# Nanobody recognition of a diadenosine tetraphosphate hydrolase

The surface of diadenosine tetraphosphate hydrolase covered by the nanobody consisted mostly of loops, together with an N-terminal helix and a few strand residues. All structures and binding effects described here were computed rather than measured.

Target sequence: MATLFTKIIEGEIPGRFVWSDETCVAFLTIEPLTDGHTMVVPRAEIEQWTDADEQTWTHLQRVAGTIGRAQQAEWEAPRVGMLLEGFLVPHLHIHTWPAFSPDDFDPHAPMRDVTDERFDESAERLRSRLRADGHGDHVPGPGPLPA

Starting nanobody: QVQLQESGGGLVQAGGSLTLSCAVSGLNLSIYLIGWFRQAPGKEREFVAAINWFDGKTYYTDSVKGRFTISRDNAKNTVFLQMNSLKPEDTAVYYCAAGGVLSMGHYGDEGSYKYWGQGTQVTVSS

Predicted structure:
């Protein structure tokens, strides 16, 4: 049975993608700690990061770093948070988010009442920044990923 | 316009059974955890049970394991809590709640749940 994230990658469930390559994708979470909060997800159904082979894990970290630097620059954030947990979705995902204080590391205090317009704006800000950083070949437009 | 609407509460004798329902609209349930919480008078709201809509995994607080069963009807976007062998200490207002499975919080923490119903009273008499 395909995981939740595979269904998002395949377009059955909507996602706001900001990155796509042969190994992984990245898309916004719907329960962000801050605007631009993104998850980096391998296309392979790897349950947890400790199961990933070194090549895959290294690639995911490079992508997370690229997205994190874009997040920091675009939101002018003093820090970028990074976290892996995975208790509810058994498909490896690396969280990255612009962080402005330690309060932005509280999983019990996600942003509330974020509109679709605000999500769309955040996604496009990050896409535009990643393009400006030279990664345009990996930055999809809005909507589902190409087949 | 997310709405969670509980029903099925009422008065029941100890040892009896009730089924609570929670009808959900305005959400794509495949990315949500749906939970039941309860609050007795003068107490903090506490976790009872949850179901991950996508894979059907269920979670229970220890005091209800073996007595309560959470289930879902995909066609009706409805979650059920079957409560058997009810005890007076189960008396509470029961709340349905929805939280994203992408939340970094724990399924038992009410802060992980973004949307809440209005509650339904369950009273278990001796």
């Amino acid at each position: 049975m395909a995981t939740l994230f595979t269904k998002i990658i395949e377009g059955e469930i909507p996602g706001r993608f900001v990155w796509s390559d042969e190994t992984c994708v990245a898309f916004l979470t719907i329960e962000p700690l801050t605007d631009g909060h993104t998850m980096v997800v391998p296309r392979a159904e790897i349950e947890q990061w400790t199961d990933a082979d070194e090549q895959t894990w290294t690639h995911l970290q490079r992508v997370a770093g690229t997205i994190g630097r874009a997040q920091q620059a675009e939101w002018e954030a003093p820090r970028v948070g990074m976290l892996l947990e995975g208790f509810l979705v058994p498909h490896l995902h690396i969280h990255t988010w612009p962080a402005f204080s330690p309060d932005d590391f509280d999983p019990h205090a996600p942003m509330r009442d974020v509109t679709d317009e605000r999500f769309d704006e955040s996604a496009e800000r990050l896409r535009s920044r990643l393009r400006a950083d030279g990664h345009g070949d990996h930055v999809p437009g809005p909507g589902p990923l190409p087949a | 316009q997310v709405q969670l609407q509980e029903s099925g509460g009422g008065l029941v004798q100890a040892g009896g059974s009730l089924t609570l329902s929670c009808a959900v609209s305005g959400l794509n349930l495949s990315i949500y955890l749906i939970g039941w919480f309860r609050q007795a008078p003068g107490k903090e709201r506490e976790f009872v049970a949850a179901i991950n809509w996508f894979d059907g995994k269920t979670y229970y607080t220890d005091s209800v394991k073996g007595r309560f069963t959470i289930s879902r009807d995909n066609a009706k976007n409805t979650v059920f809590l079957q409560m058997n062998s009810l005890k007076p200490e189960d008396t509470a207002v029961y709340y349905c709640a929805a939280g994203g499975v992408l939340s970094m919080g724990h399924y038992g923490d009410e802060g992980s749940y973004k949307y809440w119903g209005q509650g339904t009273q369950v009273t278990v008499s001796s």

Residues are numbered sequentially along each chain, not by an antibody scheme. In the starting model, the nanobody's CDR1 lay against target Leu4 and Ile30, while CDR2 met the helix and Leu88. CDR3 ran past target Glu31 and Met39, across Leu33, Leu83 and His95, and out to His108 and Arg112. Each variant was made from, and compared with, the working design, meaning the best one so far.

## The CDR3 contact surface

The first variant combined Met104Leu with Gly111Glu and was predicted to bind better. Leu104 kept methionine's contacts with target Leu33, Leu83, His95 and Pro107, exchanging Trp97 for Glu85. Where glycine had only grazed the target, Glu111 packed against His108 and hydrogen bonded through its backbone to Arg112. Leucine's branched shape, the added loop contacts or both could have been responsible, and both mutations were kept.

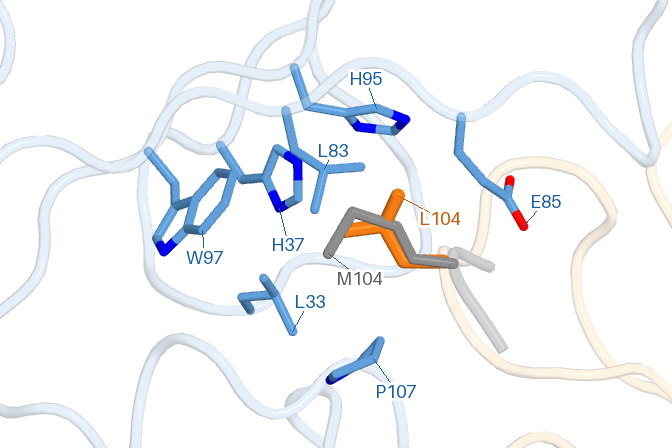
Met104Leu among target Leu33, Leu83, Glu85 and His95, with the old side chain gray, the new one orange and target residues blue. Each close-up shows one of several predicted models, with close polar atoms joined by dashes; the text goes by what most predictions agree on, which may be fewer bonds.

Lys114Arg left the ranking about the same. Lysine had only brushed target Glu31, Arg112 and Asp113, whereas arginine formed a salt bridge with Asp113, and binder Ser103 gained a hydrogen bond to Glu31. The cost of shedding water may have offset these polar contacts. Lysine stayed.

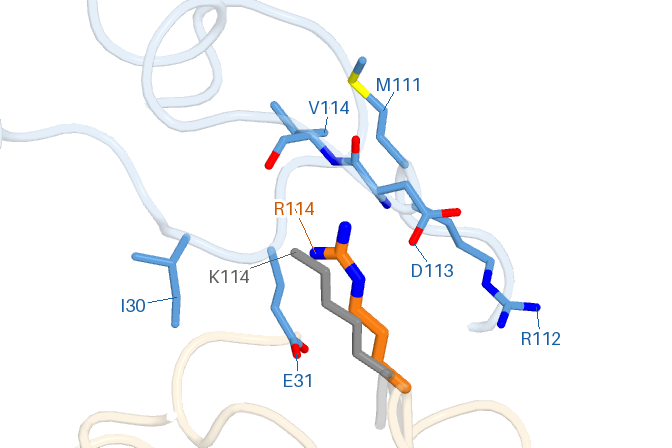
Lys114Arg near target Glu31, Arg112 and Asp113.

Leu102Asp was predicted to stabilize the complex. Leucine had rested against target Phe5, Thr29 and Met39. Aspartate gave up Phe5 but kept the other contacts, adding hydrogen bonds to Thr29 and the Ile30 backbone. This partly hydrophobic site thus appeared to offer donors that a short carboxylate could satisfy. Asp102 entered the working design.

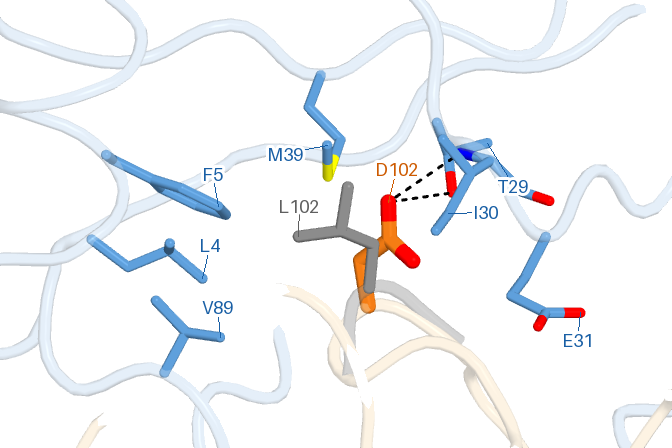
Leu102Asp beside target Phe5, Thr29, Ile30 and Met39.

Gly105Ala made little difference to predicted binding. Glycine had lain at the edge of target Pro107, and alanine merely skimmed Pro107 and His108. The methyl group seemed to be tolerated without adding useful packing, and it was not retained.

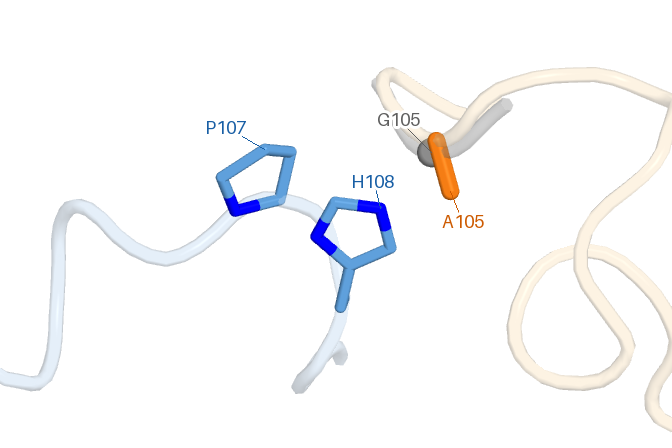
Gly105Ala next to target Pro107 and His108.

## The Ile30–Leu33 loop and its neighbours

Together, Ser30Asp and Ser103Asn were predicted to boost binding. Binder Ser30 had made only glancing contact with target Leu4 and Ile13, while aspartate settled against Ile13. Asn103 preserved serine's packing on target Glu31 and added a hydrogen bond, plausibly because its longer amide could reach that residue more easily. Their contributions were not separated, and both were carried forward.

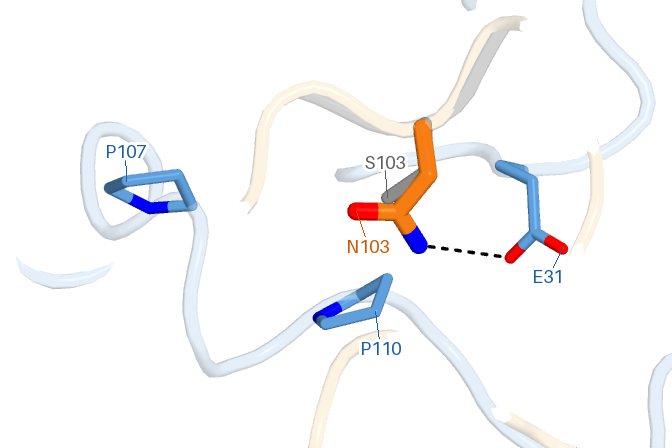
Ser103Asn with target Glu31, Pro107 and Pro110.

The variant pairing Leu104Val with Ser112Gly ranked far worse. Valine still met target Leu33 and His95, but touched Leu83 and Pro107 in place of Glu85, and binder Asn103 lost its hydrogen bond to Glu31. Binder position 112 remained marginal to the interface. A shorter side chain may have shifted CDR3, or glycine may have loosened it. Neither was kept.

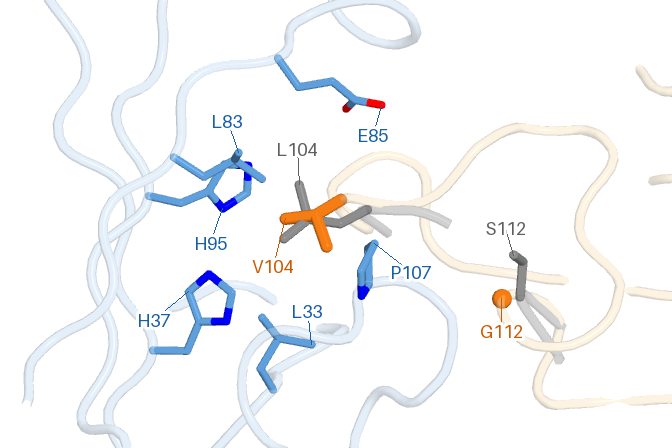
The Leu104Val, Ser112Gly variant near target Leu33, Leu83, Glu85 and His95.

Asp55Lys with Leu104Asp was predicted to destabilize the complex greatly. Beforehand, Asp55 had lightly touched target Leu88, and Leu104 had packed against Leu33, Glu85 and His95. The variant could not be placed reliably, so its contacts were unknown. A carboxylate among hydrophobic residues and near Glu85 would probably be costly, although the charge reversal at position 55 could also have mattered. The pair was discarded.

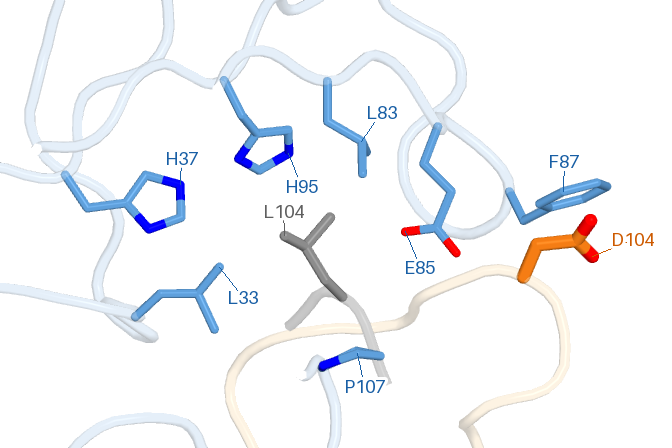
Leu104Asp, laid onto the earlier design's pose, among target Leu33, Leu83, Glu85 and His95.

With Ile31Leu, the nanobody was predicted to bind better. Leucine maintained isoleucine's packing against target Leu4 and Ile30 and also reached Ile13. Moving the branch point farther from the backbone apparently let a side chain of the same size cover more of this hydrophobic patch. Leu31 was adopted.

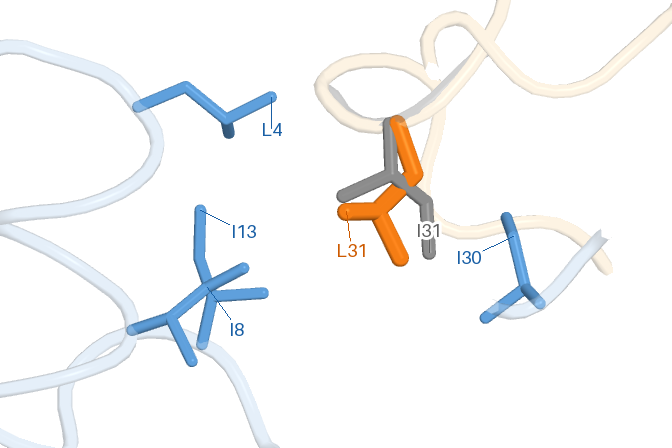
Ile31Leu against target Leu4, Ile8, Ile13 and Ile30.

The reversion Asp102Leu was predicted to diminish binding. Leucine contacted target Phe5, Glu31 and Met39 but lacked aspartate's hydrogen bonds to Thr29 and Ile30. Binder Gly100 and Asn103 also lost their hydrogen bonds to Glu31, and Tyr32 left Ile30. New packing of binder Leu33 on target Leu88, and of Leu104 on Pro107, evidently did not compensate. Asp102, which seemed to organize the neighbouring contacts, remained.

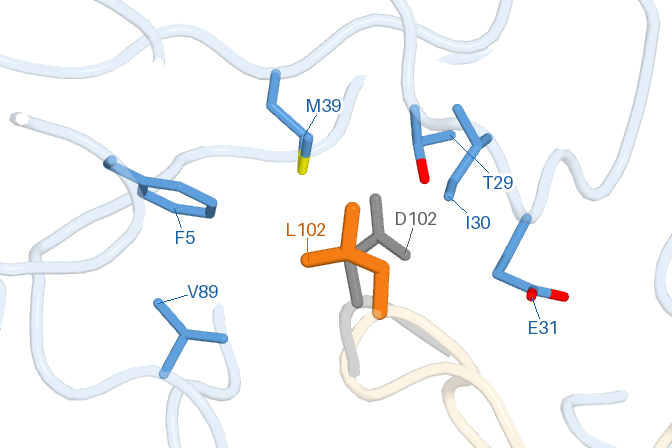
Asp102Leu beside target Phe5, Thr29, Glu31 and Met39.

## The Pro107–His108 edge

Asp109Asn with Ser112Thr ranked about level with the working design. Asn109 still lay against target His108 but lost aspartate's hydrogen bond, and binder position 112 traded a faint contact with Glu31 for one with His108. Binder His106 gained a backbone hydrogen bond to His108, and Leu104 gained packing on Pro107. These changes may have cancelled out, and neither mutation was taken up.

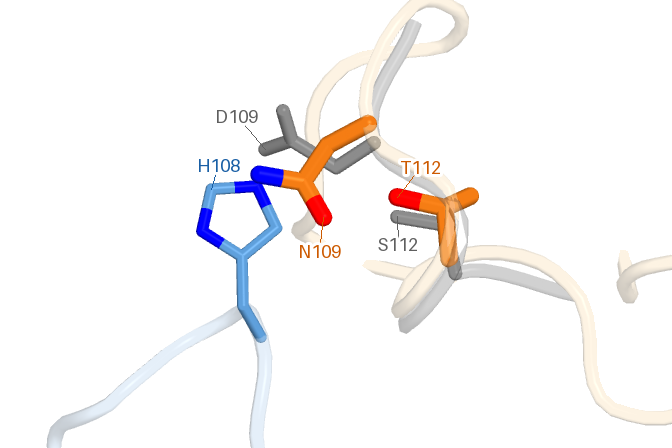
The Asp109Asn, Ser112Thr variant at target His108.

Predicted binding was sharply diminished by Gly100Ala together with Gly105Glu. Ala100 pressed against target Ile30 and Glu31, replacing glycine's backbone hydrogen bond to Glu31, while Glu105 turned a faint contact into packing on Pro107 and His108. Binder Leu104 gained Pro107 but lost Glu85, and Tyr59 and Asn103 no longer packed on Leu88 and Glu31, respectively. Either new side chain might have displaced CDR3, and both glycines were retained.

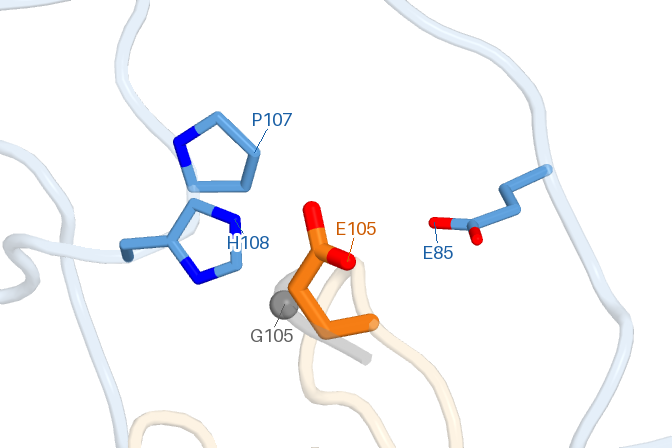
Gly105Glu near target Glu85, Pro107 and His108.

A variant carrying Asp30Met and Gly105Trp was predicted to bind much worse. Methionine packed against target Ile13 and tryptophan against His108, whereas both positions made only slight contact in the current working design. However, binder Leu104 lost target Leu33, and Glu111 lost His108. The bulky indole may have crowded its neighbours, though an effect of methionine could not be excluded. Both were dropped.

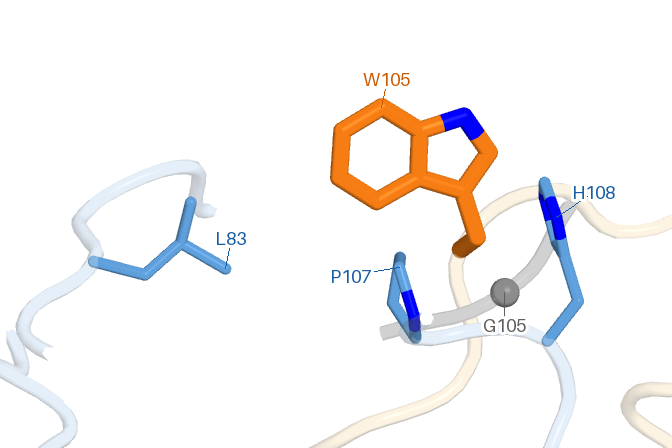
Gly105Trp near target Leu83, Pro107 and His108.

## The N-terminal helix, Leu88 and the adjoining CDR3 sites

Phe54Ile combined with Asp102Phe ranked far worse. Isoleucine kept the contacts with target Leu4 and Lys7 but lost Thr3. Phe102 spread across target Leu4, Phe5, Ile30, Glu31, Met39 and Val89 without aspartate's hydrogen bonds. Although binder Leu104 gained Pro107, Tyr32 and Asn103 lost packing, and Lys114 lost a hydrogen bond to the Ile30 backbone. Broad hydrophobic contact seemed a poor substitute for these interactions, but either mutation could have contributed, and neither was kept.

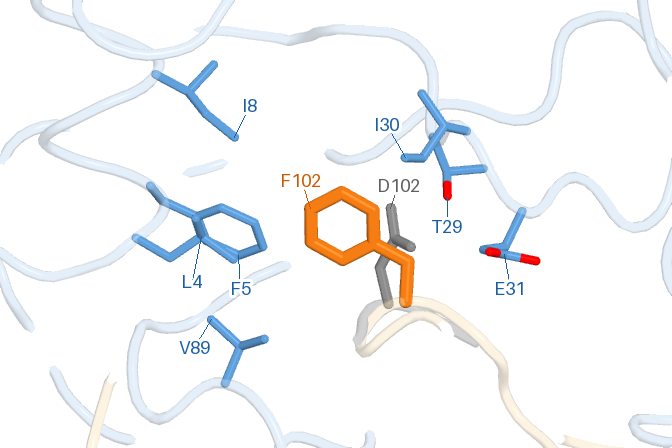
Asp102Phe among target Leu4, Phe5, Ile30, Glu31 and Val89.

Asp55Gly was predicted to destabilize the complex. Aspartate had scarcely touched target Leu88, and glycine made no consistent contact, so the contacts did not explain the result. Greater flexibility in CDR2 was one possibility. Asp55 stayed.

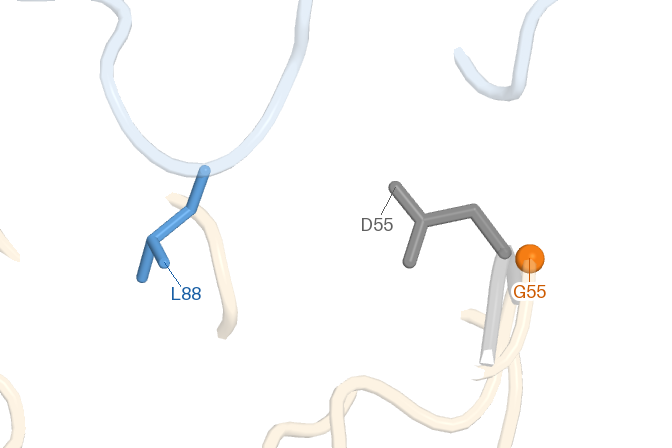
Asp55Gly near target Leu88.

On its own, Phe54Leu ranked worse. Like isoleucine, leucine held on to target Leu4 and Lys7 but lost Thr3, suggesting that the aromatic ring covered the start of the helix better than a smaller aliphatic group. Phenylalanine was retained.

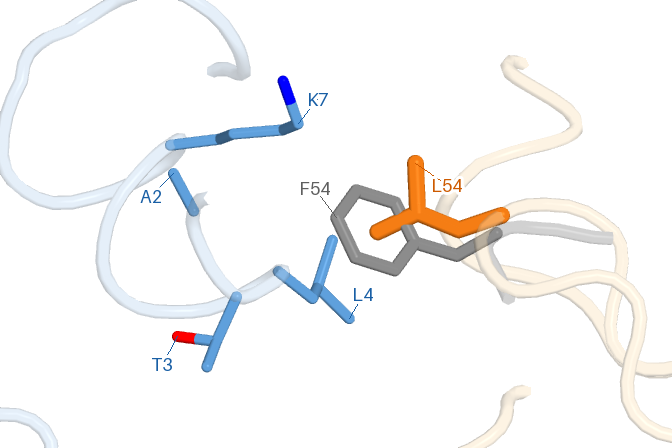
Phe54Leu against target Thr3, Leu4 and Lys7.

Asp55Ser with Leu104Arg was predicted to diminish binding. Serine lost aspartate's faint contact with target Leu88. Arginine kept Leu33 and His95, exchanged Glu85 for Leu83, and hydrogen bonded to the Glu31 backbone. Its aliphatic stem may have partly imitated leucine while its charge was costly to bury. Because replacing Asp55 alone had also ranked worse, the loss could not be assigned to arginine. Neither was adopted.

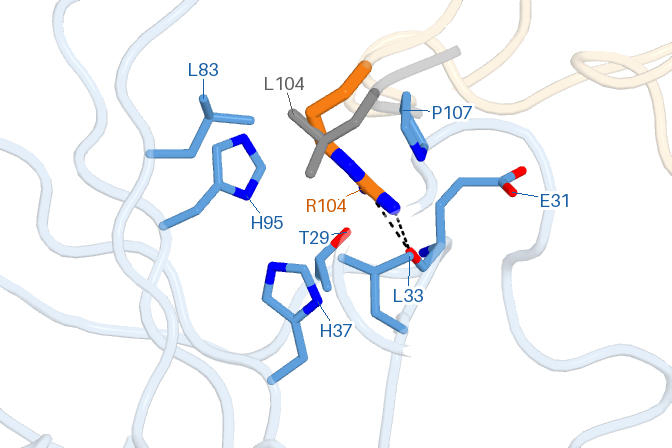
Leu104Arg among target Glu31, Leu33, Leu83 and His95.

## The interface as a whole

The best design carried Ser30Asp, Ile31Leu, Leu102Asp, Ser103Asn, Met104Leu and Gly111Glu. It ranked far better than the starting nanobody, and its interface was predicted with confidence.

Final nanobody: QVQLQESGGGLVQAGGSLTLSCAVSGLNLDLYLIGWFRQAPGKEREFVAAINWFDGKTYYTDSVKGRFTISRDNAKNTVFLQMNSLKPEDTAVYYCAAGGVDNLGHYGDEESYKYWGQGTQVTVSS

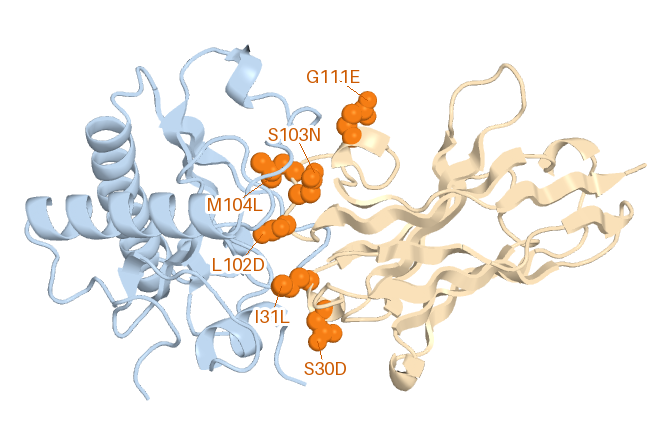
The final complex, with the target pale blue, the binder pale orange and side chains that differ from the start as orange spheres.

The predictions favored a binder that met the target's Thr29–Glu31 segment with hydrogen bonds and flanked it with well-fitted hydrophobic groups. The clearest preferences, each supported by a single mutation, were a short carboxylate at binder position 102, leucine at 31 on the Leu4, Ile13 and Ile30 patch, and an aromatic ring at 54 against the helix. Binder Gly100, Asn103 and Lys114 surrounded target Glu31, the lysine forming a salt bridge in the final model. Leu104 against target Leu33 and His95 was also favored, although, like Asp30, Asn103 and Glu111, it was assessed only in paired mutations.

The predictions argued against hydrophobic residues at binder position 102, smaller aliphatic residues at 54 and glycine at 55. With less certainty, they disfavored valine or a charge at 104, a side chain at 100, and large residues at 105. Added packing was generally unrewarded when it cost the polar contacts around target Thr29, Ile30 and Glu31.